Scientist: The target is a DUF4177 domain-containing protein from Geodermatophilaceae.

Target sequence: MPTWEYASVITANDAESQRAGVSVKLPGGQSERQQGDTSSVLNKLGSEGWELVSYHSSGSGSWGFEQFWLKRQTGA

Starting minibinder: DEEIERVFDVLFELANKVENHEFKDALNLIKDEVEELKEEGSSKEAKRMLKEGAISIYEMMKQYGAPEEILEKLKKFIEEEL

This is the structural model for those sequences.
Amino acid sequence: MPTWEYASVITANDAESQRAGVSVKLPGGQSERQQGDTSSVLNKLGSEGWELVSYHSSGSGSWGFEQFWLKRQTGA
Amino acid sequence: DEEIERVFDVLFELANKVENHEFKDALNLIKDEVEELKEEGSSKEAKRMLKEGAISIYEMMKQYGAPEEILEKLKKFIEEEL
């Protein structure tokens, strides 16, 4: 049976200032802010074998938040 | 400044009581932008952004069904301290 590990990507976007940030949490690691926009972060993770498995958005007012969950097969 | 730091201390304390790392991660992203504005000399905008961030985190927690006690403390903090 294949086993899986999971990563998450959290984005925060302030519509009023247009400032935004992207954070990644890898298995066993701390959350780390990333450089670049959401697409570039997701594509980088994809090149490392991560597959997007769920998306959720939330928040209201000026800040919006998005959460992406990705999986990658562990081991061969 | 120390006022902004104390506000984040309260916000992180409340977020840490909710079993969902998303709130802390969102707060860290907001904190980074607030601190960047402070370093640029835009302290007024940094404080406004912090307040808007706290309000948005409250709505995010409410949507996820965070404990009512935490929601009430956060709402009161926003209304009375921010």

All structures and binding outcomes here are computational predictions, and none comes from an assay.

What happens when the binder takes Leu29 to Met, Ser56 to Phe and Tyr64 to Ser?

Colleague: The variant ranks far lower than the starting design, which remains the template. Met29 keeps most of leucine's contacts but loses target Arg33. Phe56 still meets target Phe65 but cannot make serine's hydrogen bonds to the target backbone at Ser60 and Trp63. Binder position 64 has no lasting contact either way. Either loss could matter, but the effects cannot be separated.

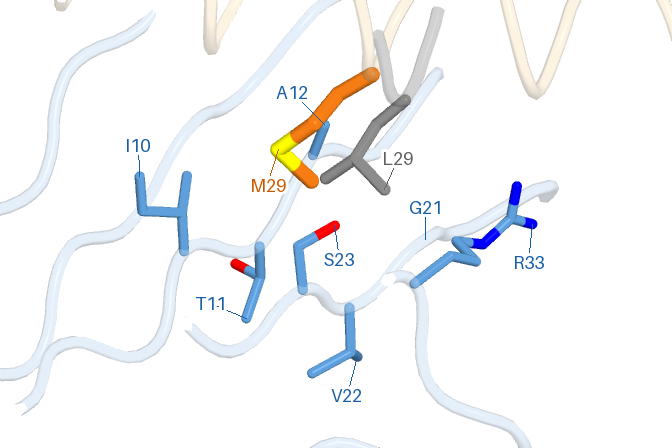
Leu29 to Met, with the old side chain gray, the new one orange and target residues, including Ile10 and Arg33, blue. Each close-up shows one of several predicted models, with close polar atoms joined by dashes; some don't hold up in repeat predictions, and the text doesn't count them.

Scientist: What about Ile30 to Phe, Asp32 to Gln and Glu40 to Trp in the binder's second helix?

Colleague: That combination underperforms badly in silico. In the template, Ile30 rests against target Trp63 and Phe65, while Asp32 and Glu40 form salt bridges with target Arg33 and Arg19, respectively. Added bulk and lost charge pairing are plausible causes, but the variant cannot be placed reliably on the target, so its contacts are unknown.

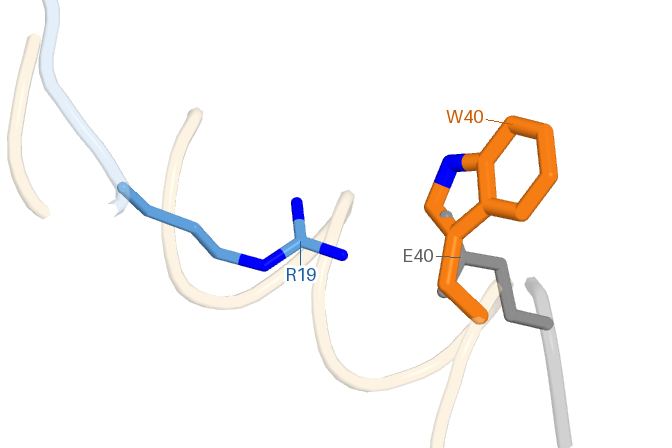
Glu40 to Trp near target Arg19, with the variant laid onto the template's pose.

Scientist: And binder Leu29 to Ile alone?

Colleague: It is superior by the score and becomes the template. Ile29 lies against the target strands at Thr11, Ala12 and Gly21 through Ser23, keeping target Arg33 but losing target Ile10. Binder Glu52 also gains contact with target Ser62. Isoleucine branches closer to the backbone than leucine, and that shape may suit this surface better.

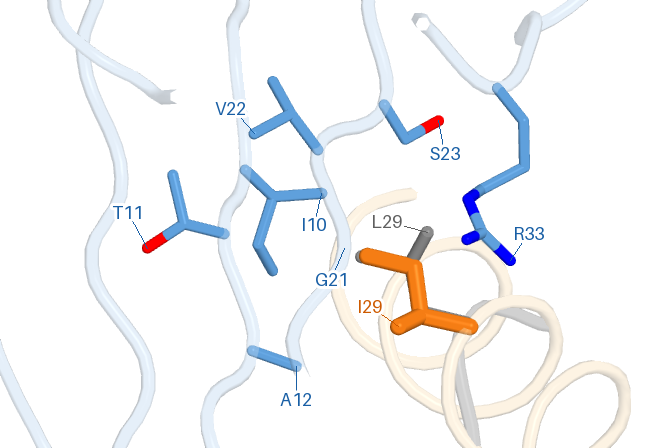
Leu29 to Ile among target Ile10, Ala12, Val22 and Arg33.

Scientist: How does the binder fare with Ile29 to Met, Glu36 to Asp and Glu45 to Lys?

Colleague: Predicted affinity decreases sharply. Met29 reaches target Ile10 but gives up target Val22 and Arg33. The shorter Asp36 only grazes target Arg19, losing a salt bridge, and Lys45 finds no stable partner where glutamate sits near target Asp14. Both methionine variants lose the Arg33 contact, which casts suspicion on methionine, though neither isolates it.

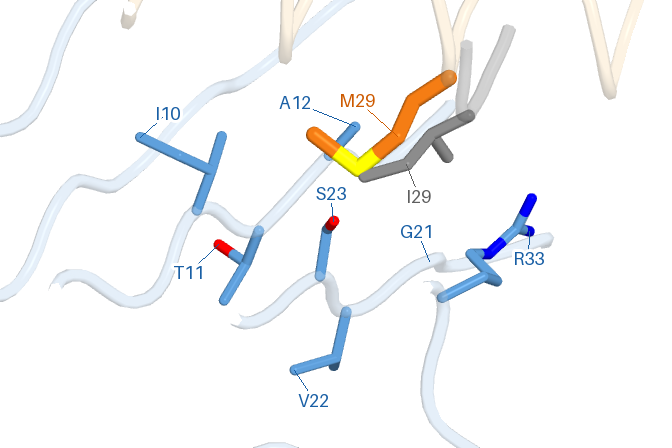
Ile29 to Met beside target Ile10, Val22 and Arg33.

Scientist: What does reversing a binder charge, Glu36 to Lys, do?

Colleague: It is predicted to be harmless, and the template stays. A salt bridge with target Arg19 gives way to a positive charge near target Arg33. That looks unfavorable, so the bridge seems dispensable, perhaps because binder Glu33 and Glu40 also pair with that arginine.

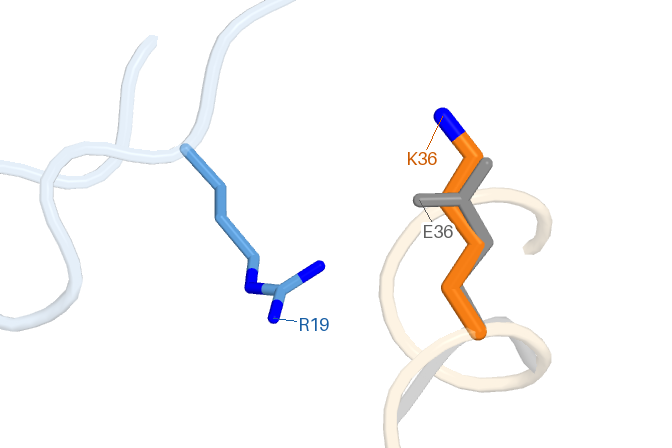
Glu36 to Lys beside target Arg19.

Scientist: And the neighboring binder substitution, Leu37 to Thr?

Colleague: This variant outperforms the template in silico and replaces it. Leucine simply leans against target Arg19, whereas threonine forms a hydrogen bond with it. A small polar side chain probably suits the charged end of arginine better than a hydrocarbon does.

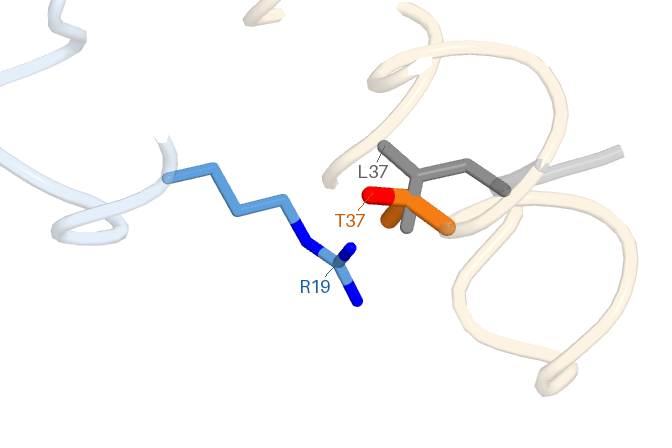
Leu37 to Thr next to target Arg19.

Scientist: In the binder's third helix, what comes of Ile57 to Val?

Colleague: The rank is about the same, so Ile57 stays. Both side chains touch target Phe65, suggesting that this hydrophobic contact can spare one carbon.

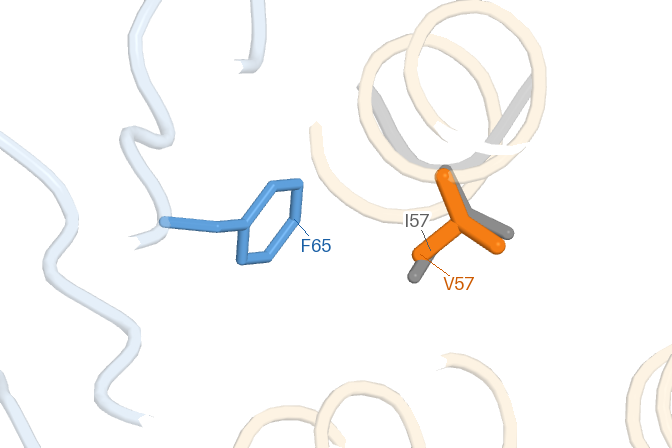
Ile57 to Val against target Phe65.

Scientist: Suppose the binder takes Glu22 to Thr, Arg48 to Met and Met49 to Phe.

Colleague: The result is far inferior by the score. Thr22 moves a hydrogen bond from target Trp69 to target Gln67. Met48 loses arginine's salt bridges with target Asp14 and Glu16, along with its hydrogen bond to target Ser62. Phe49 touches target Ser17, abandoning methionine's contacts with target Arg19 and Trp63, including a backbone hydrogen bond. The losses at 48 and 49 look most costly, although neither is tested alone.

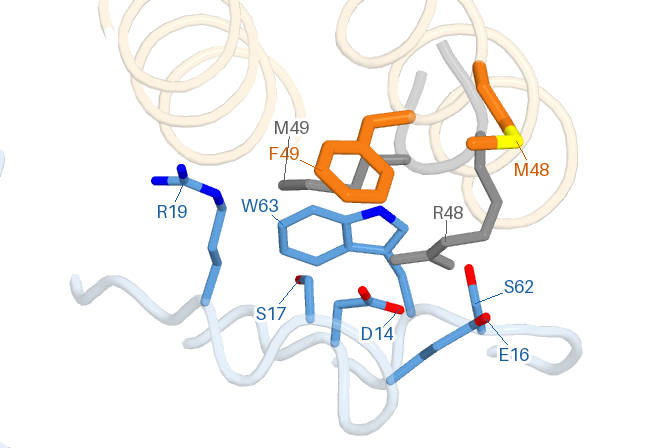
Met49 to Phe and Arg48 to Met near target Asp14, Glu16, Arg19 and Trp63.

Scientist: What about binder Asp25 to Trp?

Colleague: It is predicted to be very harmful. Aspartate touches target Ile10 and hydrogen-bonds to target Ser31. Tryptophan spreads farther, to target Ser8 and Lys25, but loses that bond. Hydrogen bonds from binder His21 to target Ser8 and from binder Glu22 to target Trp69 also disappear. The large ring seems to disrupt polar contacts that extra surface cannot replace.

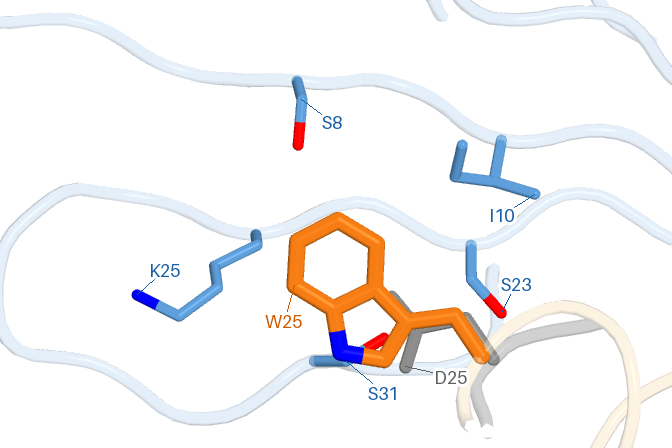
Asp25 to Trp among target Ser8, Ile10, Lys25 and Ser31.

Scientist: How do Ala26 to Ile, Ser42 to Lys and Met60 to Leu affect the binder?

Colleague: Predicted affinity increases, and all three enter the template. Ile26 and Leu60 contact target Phe65 from separate helices, as their predecessors do, while loop position 42 stays off the interface. Binder Glu33 shifts from target Trp63 to target Ala20, among other rearrangements. The branched hydrophobic side chains may fit the phenylalanine ring more snugly, but no single substitution can take the credit.

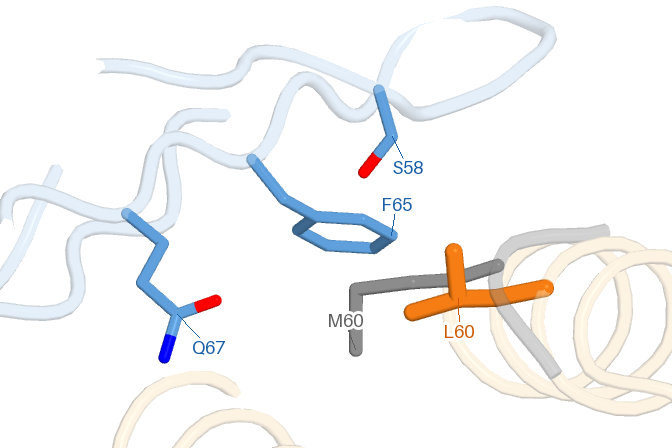
Met60 to Leu near target Ser58, Phe65 and Gln67.

Scientist: And binder Glu35 to Leu?

Colleague: It ranks level with the template and is not kept. Neither side chain engages the target consistently, which probably explains the indifference.

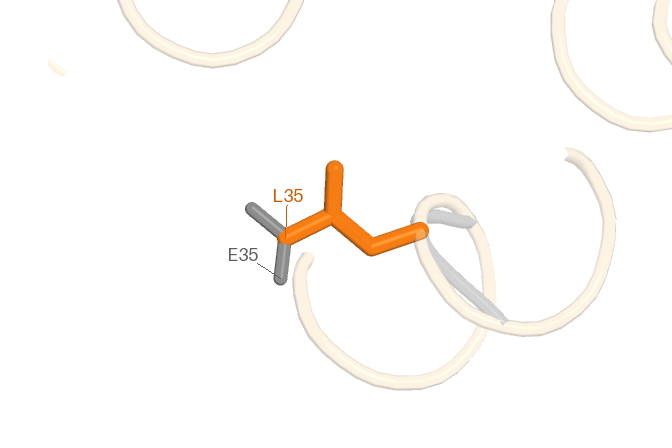
Glu35 to Leu, with no target residue near enough to draw.

Scientist: What does the same exchange do as binder Glu22 to Leu?

Colleague: Predicted affinity is essentially unchanged, and Glu22 stays. Leucine keeps the contact with target Ile10 but loses target Gln67, which is glutamate's hydrogen-bond partner in this template. That bond apparently contributes little on balance.

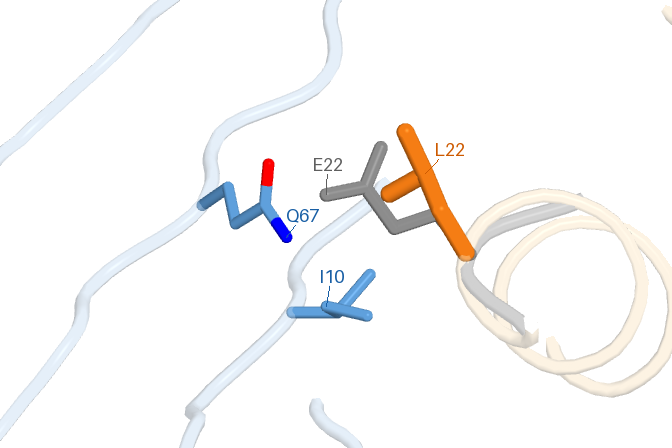
Glu22 to Leu beside target Ile10 and Gln67.

Scientist: How about binder Glu33 to Ala?

Colleague: It is predicted to be harmless, without displacing the template. Alanine still touches target Arg19, but the salt bridges to target Arg19 and Arg33 vanish, and binder Ile29 loses target Ile10 and Ser23. The contacts do not readily explain this tolerance, though neighboring binder acids may suffice for both arginines.

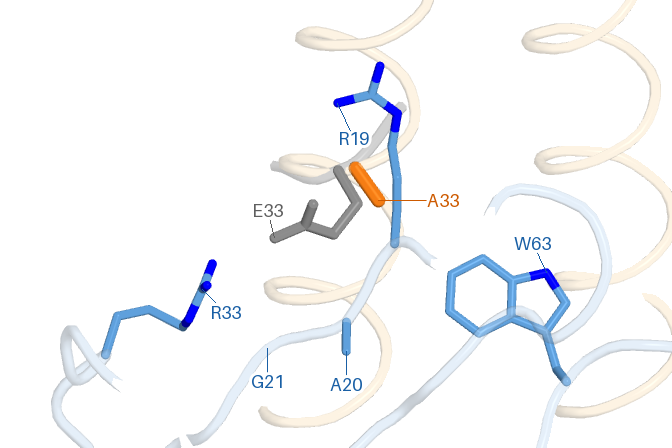
Glu33 to Ala near target Arg19, Ala20 and Arg33.

Scientist: And binder Glu33 to Asp?

Colleague: It is comparable by the score, so glutamate remains. The shorter acid also loses both salt bridges, but touches target Arg19 and Trp63 and hydrogen-bonds to the backbone of target Ala20. Together with alanine, it suggests that these bridges are optional.

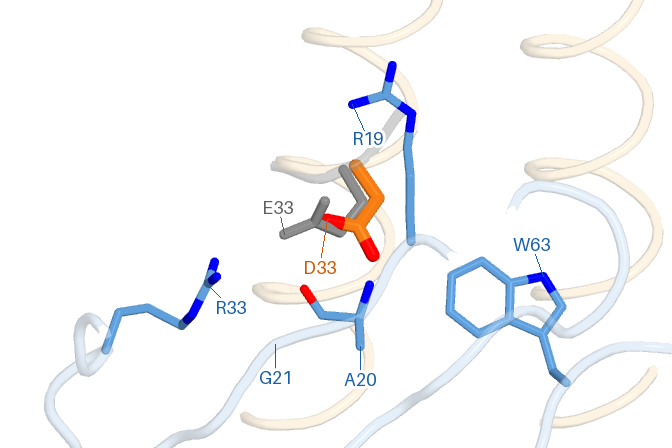
Glu33 to Asp near target Arg19, Ala20 and Trp63.

Scientist: What follows from binder Ser56 to Ala?

Colleague: It performs about equally in silico and is not carried forward. The hydrogen bonds to target Ser60 go, while alanine nestles against that residue and target Phe65. The hydroxyl therefore seems unnecessary here. If phenylalanine at this position contributes to the earlier drop, its bulk is the likelier reason.

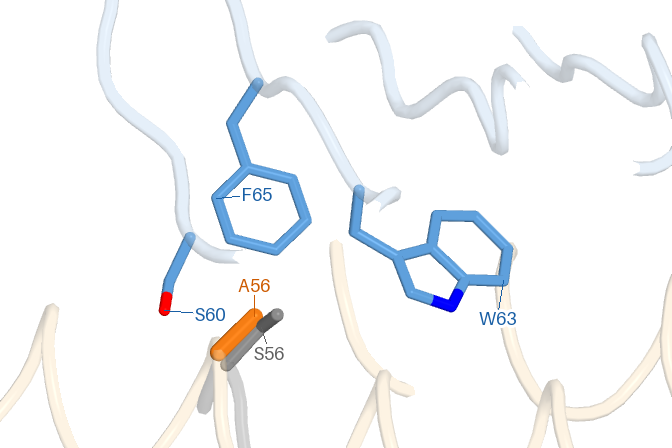
Ser56 to Ala beside target Ser60, Trp63 and Phe65.

Scientist: What about binder Ile29 to Asp?

Colleague: It ranks far lower. In this template, isoleucine covers target Ile10 through Ala12, Gly21 through Ser23, and Arg33. Aspartate manages only a contact with target Ala12 and a hydrogen bond to target Ser23, and binder Asp32 loses its salt bridge with target Arg33. The likely costs are lost hydrophobic contact and a charge partly shielded from water.

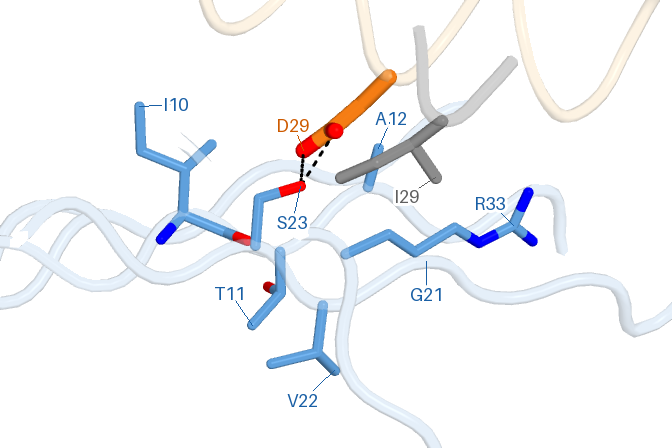
Ile29 to Asp among target Ile10, Ala12, Ser23 and Arg33.

Scientist: And Glu40 to Gln, Met49 to Glu and Leu60 to Lys in the binder?

Colleague: Predicted affinity decreases steeply. Gln40 loses the salt bridge to target Arg19 and hardly reaches it. Glu49 keeps the backbone hydrogen bond to target Trp63, but loses methionine's close fit against target Arg19 and Trp63 and brings a negative charge near target Asp14. Lys60 hydrogen-bonds to target Ser58 while placing a charged side chain against target Phe65. Any of these could contribute.

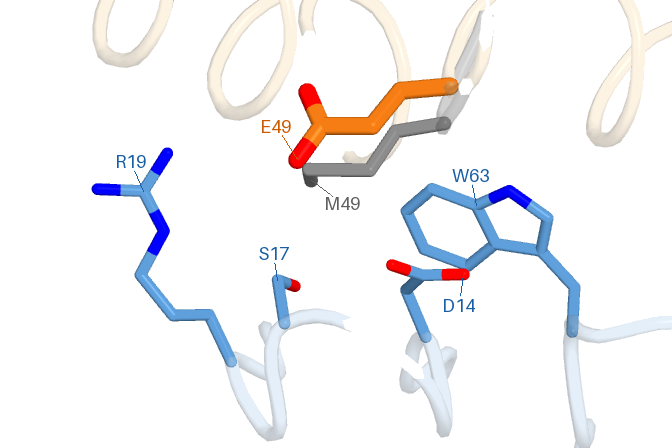
Met49 to Glu near target Asp14, Arg19 and Trp63.

Scientist: Which design is best overall?

Colleague: The template carrying Leu29 to Ile, Leu37 to Thr, Ala26 to Ile, Ser42 to Lys and Met60 to Leu. It ranks far higher than the start, and its interface is predicted with confidence.

Final sequence: DEEIERVFDVLFELANKVENHEFKDILNIIKDEVEETKEEGKSKEAKRMLKEGAISIYELMKQYGAPEEILEKLKKFIEEEL

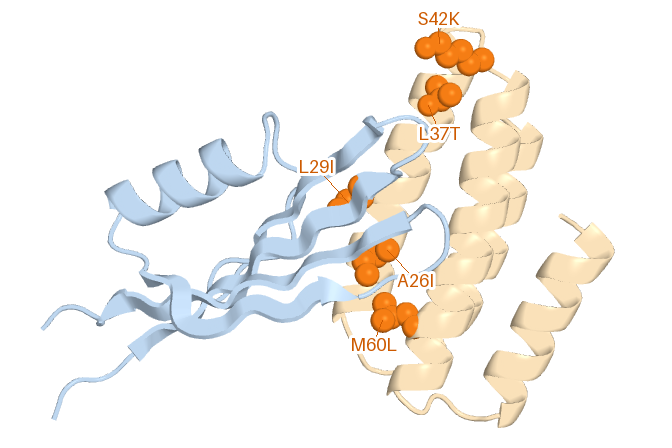
The final complex, with the target pale blue, the binder pale orange and side chains that differ from the start as orange spheres.

Scientist: So what does this target want from a binder?

Colleague: The predictions favor a hydrophobic center on the binder's second and third helices. Isoleucine is the preferred residue tried at 29, lying across the target strands. Binder Ile26, Ile30 and Leu60 gather around target Phe65, although the evidence for each comes from combined substitutions.

Around that center, they favor compact hydrogen-bonding residues: binder Asp25 for target Ser31 and binder Thr37 for target Arg19. Less directly, they support keeping binder Arg48 by target Asp14 and Glu16, binder Met49 against target Arg19 and Trp63, and a small residue at 56. The binder's acids at 22, 33 and 36 each appear replaceable, which does not show that they can all go together.

The clearest things to avoid in the binder are aspartate at 29 and tryptophan at 25. The predictions also disfavor combinations that put methionine at 29, aromatic bulk at 30, 49 or 56, or charges at 49 and 60.